# Fitting a nanobody to a mixed polar and hydrophobic site

How do you bind a surface where greasy side chains sit right beside charged and polar ones? Covering the hydrophobic parts is usually favorable, but any polar group buried along the way loses its water and needs a new partner. That is the problem on this peptidoglycan-binding protein from Thermoleptolyngbya, and the binder is a 117-residue nanobody. The structures here are models, so every effect on binding is a prediction rather than a measurement.

Target: MKTVYSLQQFIAVLSGLGYFANSDANSDSLQNNPQPEQRKGQSQRARDDLQLAICTFQAHYGLPLTGEADQPTQEKARQLIRNLHHGLKQTVSPDLSISEFYGPRTVSAVQQFQAQHRLPATGVATASVRSAIEEDLKQQLRQALGRAGNRRTPCPCAN

Starting nanobody: QVQLVESGGGLVQAGGSLRLSCAASGIDVEKNLMAWYRQDPGKQRALVARIITESNIKYDDSVKGRFTISRDNAKNTVHLQMNSLKPEDTAVYYCNAYEFERRRRYWGQGTQVTVSS

Folding the sequences together gives this model.
């Protein structure tokens, strides 16, 4: 059964993947000093920031630029989170349950991986962090296969 | 190299119309956020209108119903149709692009719009 994200769960997923919190490039620098409609402006700005983050995510993965958490967008997000959890489980957090959410245990595991690789421990699994996790896994596999191959010594049997 | 080149500004009497154009190169207007900003003397640039898709357009409240942002994807051009112009619309208008892939923002050189009483 596929996860259907609530709005807050989806925001947490995008934020965790590095798409929601980077407002200087997505919002405009024109958020000006006076705030006479502060309550209305804040709600509108939050909706605008979410749409921009979704569009950025959609563009990165070749999805239609709907600006909505539609089915293809959520499916891509679920795939990325499952892959992330699998990688974290195999590198730094063996007890991590594989899920499709970006919660506190995901944040902690990402921070642990970042610290071990001398990266800033933000807890945010950007594309570069996710690539680093995959490269670490590939390196572990190469070392395991190299060790297994070194244990074979040909025996010249004369018989 | 991304370049944005504005045209269509000028002097117009109040109540008149102008059509601004922004020819983009090095960036696909269909796949990215395109916008128009204005700058008043001594102030920061302010959003006038932005377009992500034809169903995802935003306007500043002061221009709703008077200005229309659009794009011509085949010509890689963005337009701002400015109707019912007021002296308060006098400013330098800038084309802006936000490239989703690189998360980078680009600006044109600006075009002057002057609305006389």
């Amino acid at each position: 059964m596929k996860t259907v994200y609530s709005l807050q769960q989806f925001i947490a997923v995008l934020s965790g993947l590095g798409y929601f919190a980077n407002s200087d490039a997505n919002s405009d620098s024109l958020q000006n000093n006076p705030q006479p409609e502060q309550r209305k402006g804040q709600s509108q700005r939050a909706r605008d920031d979410l749409q921009l983050a979704i569009c950025t995510f959609q563009a990165h993965y070749g999805l239609p630029l709907t600006g909505e958490a539609d089915q293809p967008t959520q499916e891509k997000a679920r795939q990325l989170i499952r892959n992330l959890h699998h990688g974290l489980k195999q590198t730094v957090s063996p007890d991590l349950s594989i899920s499709e959410f970006y919660g506190p245990r995901t944040v902690s595991a990402v921070q642990q991986f970042q610290a071990q690789h001398r990266l800033p421990a933000t807890g945010v699994a950007t594309a570069s962090v996710r690539s680093a996790i995959e490269e670490d896994l590939k390196q572990q596999l190469r070392q395991a296969l190299g060790r297994a191959g070194n244990r074979r010594t040909p025996c010249p049997c004369a018989n | 190299q991304v370049q944005l080149v504005e045209s269509g500004g000028g002097l117009v009497q109040a109540g008149g119309s102008l059509r601004l154009s922004c020819a983009a190169s090095g960036i696909d207007v269909e796949k990215n956020l395109m916008a128009w900003y204005r700058q008043d003397p001594g102030k920061q640039r302010a959003l006038v209108a932005r377009i992500i898709t034809e169903s995802n357009i935003k306007y500043d409240d002061s221009v709703k119903g008077r200005f229309t942002i659009s794009r011509d994807n085949a010509k890689n051009t963005v337009h701002l149709q400015m109707n019912s112009l007021k002296p308060e619309d006098t400013a330098v208008y800038y084309c802006n692009a936000y490239e989703f892939e690189r998360r980078r923002r680009y600006w044109g050189q600006g075009t002057q719009v002057t609305v006389s009483s």

Numbering runs sequentially along each chain, not by an antibody scheme. The target's site is largely helical, including Y19, D48, L52, C55, T56, A59 and H60, with loop residues such as G18 and L65 alongside. The nanobody approaches mainly with CDR2 and CDR3, and all mutations are on the nanobody.

## 1. K58R

Introduce K58R and what you get is no real shift in predicted binding. In CDR2, lysine and arginine both form a salt bridge with target D48. The pose moves and binder N56 gains a hydrogen bond to target Q51, without net benefit. The starting design stays.

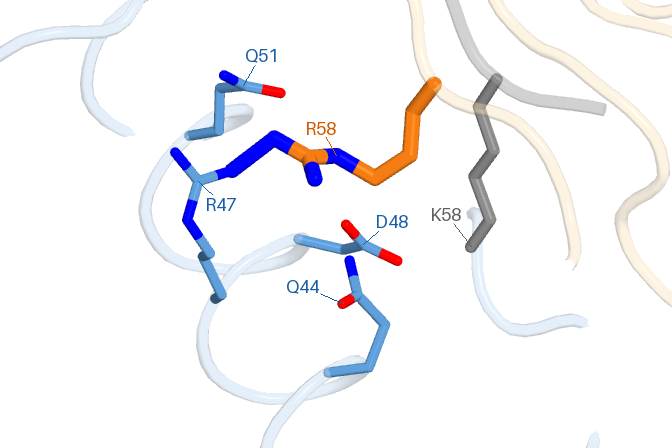
K58R near target Q44, R47, D48 and Q51, with the old side chain gray, the new one orange and target residues blue. The close-ups each come from a single predicted structure, whose polar contacts are dashed; the discussion ignores those that don't recur across predictions.

## 2. L33I

As for L33I, the binder is predicted to end up binding worse. This CDR1 leucine only grazes target L52, whereas isoleucine packs against both L52 and C55. The pose shifts and adds contacts elsewhere too, so the contacts don't explain the decline. Leucine stays.

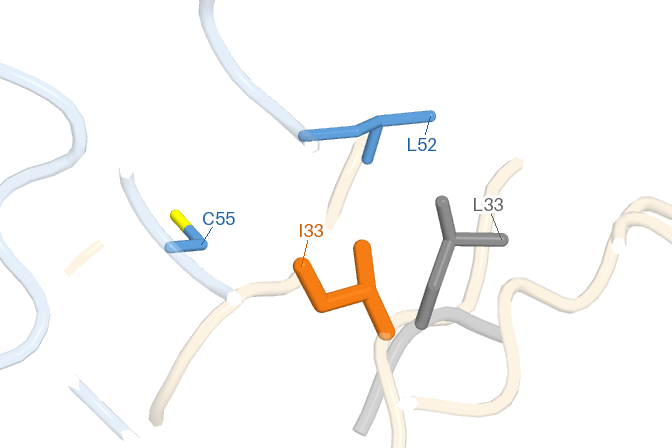
L33I beside target L52 and C55.

## 3. F100L

On the matter of F100L, predicted binding suffers badly. F100 in CDR3 lies against target L52, C55, T56 and A59, and its backbone hydrogen-bonds to target H60. With leucine, no reliable pose emerges. A smaller aliphatic side chain probably cannot replace the ring's broad face, so phenylalanine stays.

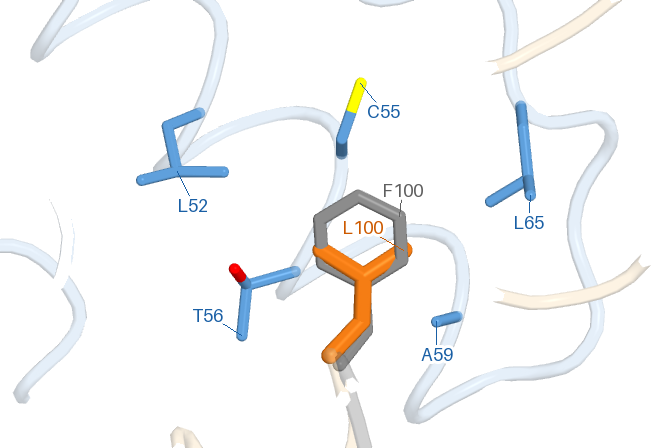
F100L with target L52, C55, T56, A59 and L65.

## 4. R103M

Introduce R103M and modelled binding improves. The CDR3 arginine hydrogen-bonds to the backbone of target G18 and packs against target Y19 and T56. In a shifted pose, methionine gives up that bond, keeps the packing and adds target H60. A flexible, uncharged chain may suit these neighbors because it is cheaper to strip of water. This becomes the best design so far.

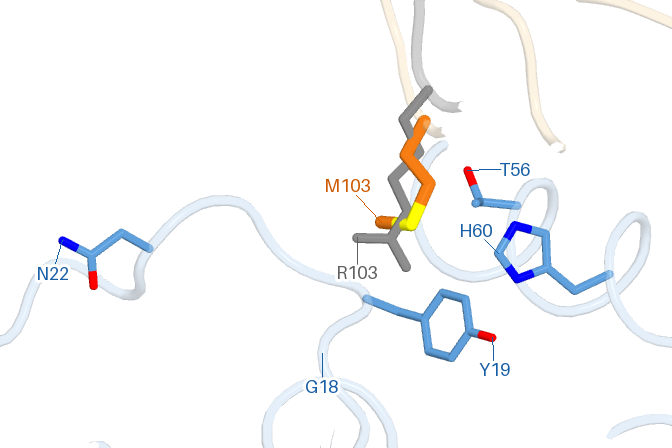
R103M with target G18, Y19, N22, T56 and H60.

## 5. Y98S

As for Y98S, the binder is expected to bind worse. Y98 in CDR3 rests on target L52, which serine hardly reaches, and the pose moves. Lost hydrophobic cover may be part of the cost. Tyrosine stays.

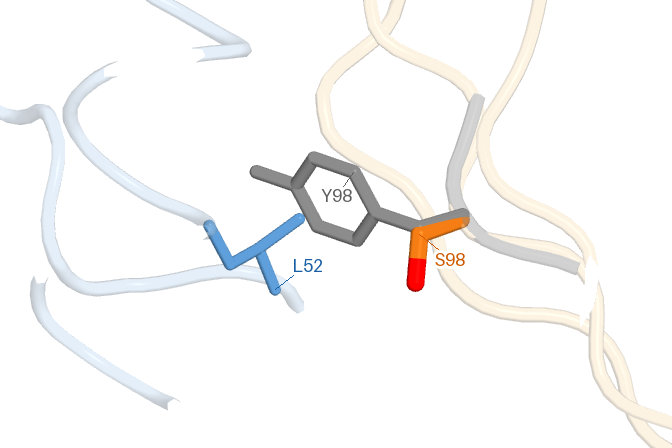
Y98S near target L52, with the old binder laid onto the new pose.

## 6. Y98F

On the matter of Y98F, computed binding suffers. Phenylalanine still packs on target L52, though the pose shifts. Only the hydroxyl is removed, which suggests it contributes, but it has no steady hydrogen bond to the target that would explain how. The mutation is dropped.

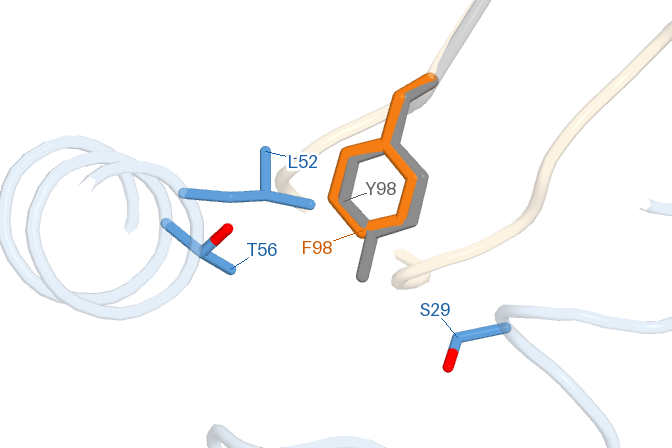
Y98F near target S29, L52 and T56, with the old binder laid onto the new pose.

## 7. F100V

Introduce F100V and what you get is a steep decline in predicted binding. Valine keeps the backbone hydrogen bond to target H60 and the packing on T56, but loses target C55 and A59. The pose shifts, and binder K58 trades its salt bridge with target D48 for one with E68. As with leucine, the ring's coverage seems hard to replace, and F100 stays.

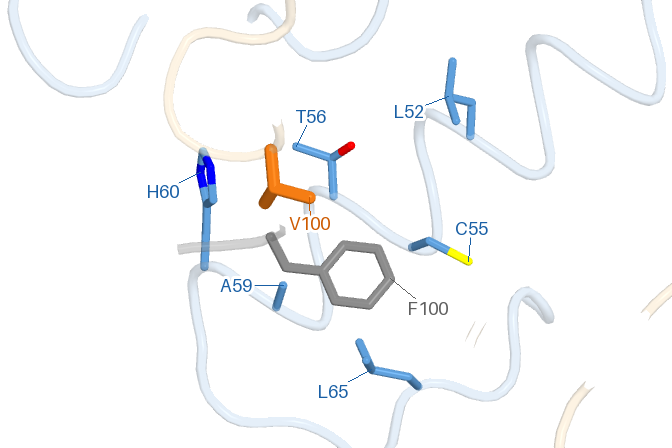
F100V with target L52, C55, T56, A59, H60 and L65.

## 8. E101M

As for E101M, the modelled binder ends up binding better. This CDR3 glutamate contributes only a backbone hydrogen bond to target H60. Methionine keeps it and also packs against the histidine as the pose adjusts. The gain plausibly comes from replacing a charge that has no target partner with useful nonpolar surface. E101M joins R103M in the best design so far.

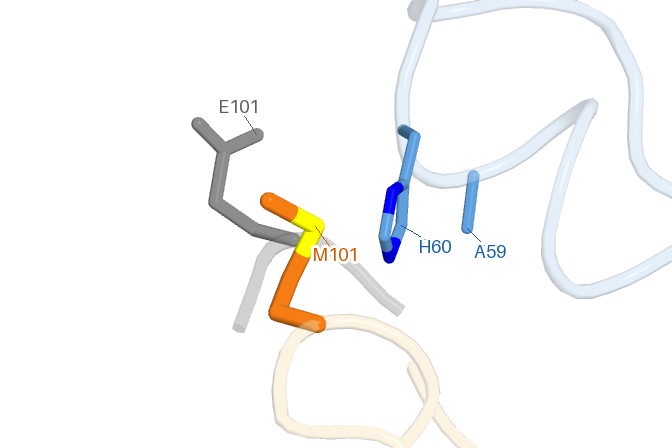
E101M beside target A59 and H60.

## 9. K58Y

On the matter of K58Y, predicted binding is essentially unaffected. The salt bridge to target D48 gives way to a hydrogen bond with target Q44. One polar contact apparently substitutes for the other, and lysine is retained.

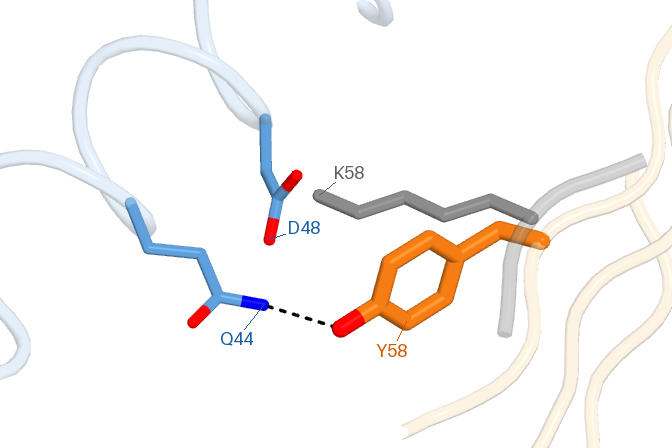
K58Y near target Q44 and D48.

## 10. Y98I

Introduce Y98I and computed binding falls sharply. Isoleucine packs on target L52 just as tyrosine does, in a shifted pose. It fares worse than serine, which scarcely makes that contact, so touching L52 cannot be the whole story. Its branched shape may fit poorly here. Tyrosine stays.

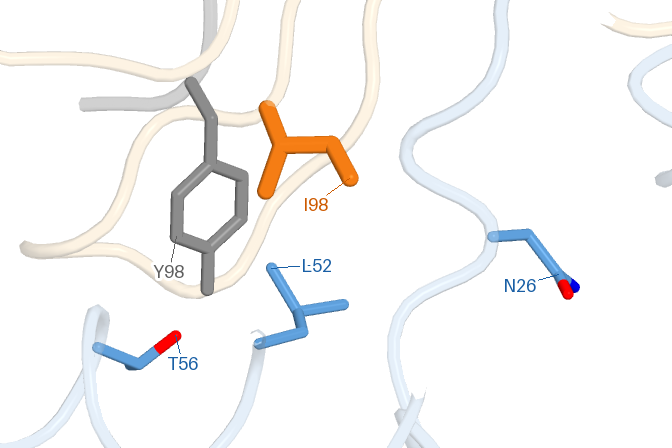
Y98I with target N26, L52 and T56.

## 11. N56L

As for N56L, the binder is predicted to bind better. The CDR2 asparagine merely brushes target Q51, C55, L65, T66 and G67, while leucine settles against T66. Binder K58 also gains packing on target D48, although binder I52 loses its contact with target L65. Firm nonpolar packing seems to be worth more than a loosely placed amide. N56L is added to the best design so far.

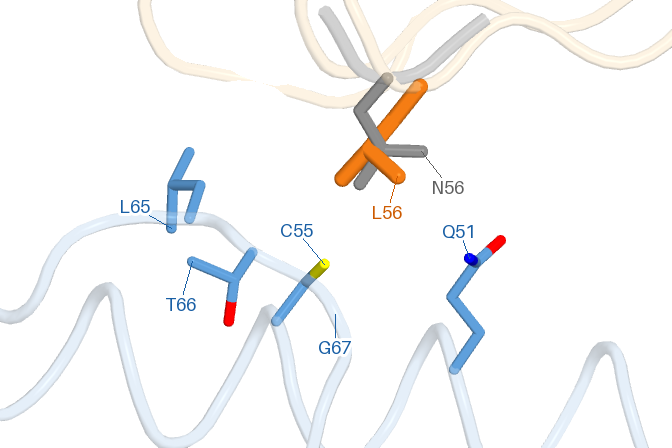
N56L with target Q51, C55, L65, T66 and G67.

## 12. Y106W

On the matter of Y106W, modelled binding stays about level. The pose moves, but neither ring at this CDR3 position makes lasting contact with the target. The extra aromatic surface appears to go unused, so tyrosine remains.

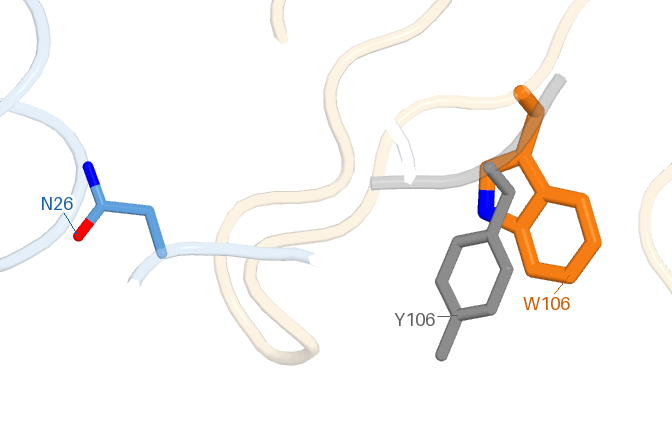
Y106W near target N26.

## 13. Y98E

Introduce Y98E and what you get is a large drop in predicted binding. Tyrosine's packing on target L52 has no counterpart to inspect, because the variant yields no trustworthy pose. A carboxylate would probably be a poor neighbor for that leucine. The mutation is discarded.

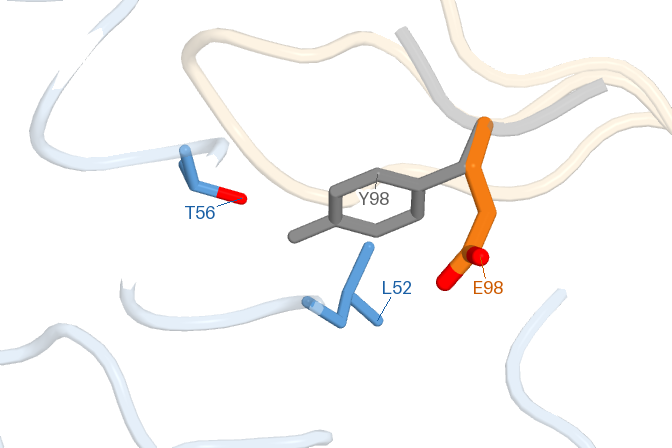
Y98E near target L52 and T56, with the variant laid onto the earlier design's pose.

## 14. K58R

As for K58R, now alongside R103M, E101M and N56L, the binder is expected to bind better. Arginine keeps lysine's salt bridge and packing with target D48 and also reaches target Q44, while binder F100 regains contact with target L52. The same swap was neutral in the first candidate, so the intervening mutations may position the longer side chain more usefully, though none can be singled out. K58R is carried forward.

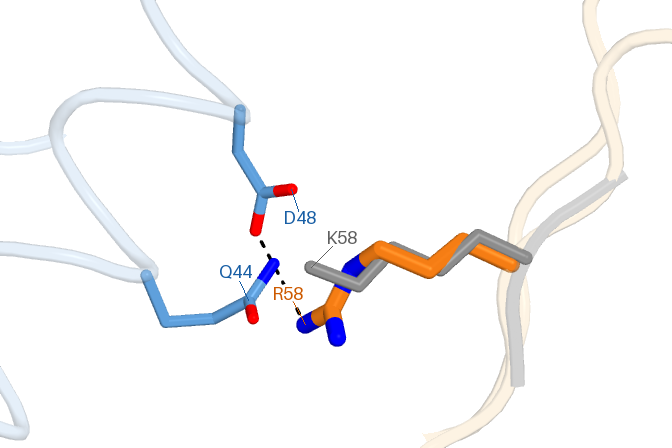
K58R beside target Q44 and D48.

## 15. Y98T

On the matter of Y98T, predicted binding suffers heavily. Threonine loses target L52 and finds no other steady contact. The pose shifts, and binder M103 comes away from target Y19 and H60. Like isoleucine, threonine branches next to the backbone, which may be unwelcome here. Tyrosine stays.

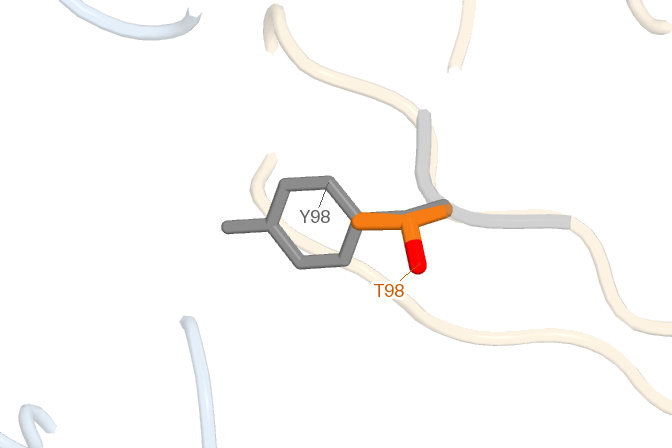
Y98T, with the old binder laid onto the new pose and no target residue close enough to draw.

## What this target wants

The best design overall is candidate 14, carrying N56L, K58R, E101M and R103M. It is predicted to bind far better than the starting nanobody, with a confidently modelled interface.

Final nanobody: QVQLVESGGGLVQAGGSLRLSCAASGIDVEKNLMAWYRQDPGKQRALVARIITESLIRYDDSVKGRFTISRDNAKNTVHLQMNSLKPEDTAVYYCNAYEFMRMRRYWGQGTQVTVSS

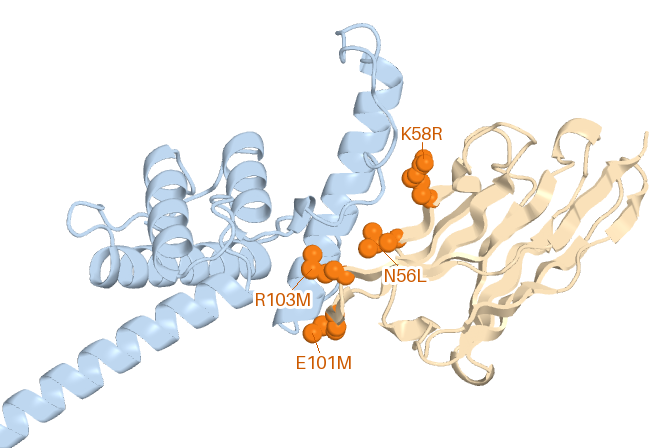
The whole final complex, with the target pale blue, the binder pale orange and side chains that differ from the start as orange spheres.

The predictions favor two aromatic anchors in CDR3: F100 across target L52, C55, T56 and A59, and Y98 against target L52. Beside them, methionines do better than the original charged residues, with M101 on target A59 and H60, and M103 on target Y19, T56 and H60.

In CDR2, the models favor leucine at 56 against target T66 and, with the other mutations present, arginine at 58 paired with target D48. Binder R50, I52 and T53, never varied here, add contacts with target D48, Q51, C55 and L65.

The predictions argue against shrinking F100, replacing Y98 even with phenylalanine, or swapping binder L33 for isoleucine, and a larger ring at binder position 106 offers nothing. Overall, they favor keeping the rings, surrounding them with well-fitted nonpolar side chains, and placing charge where the target has a partner for it.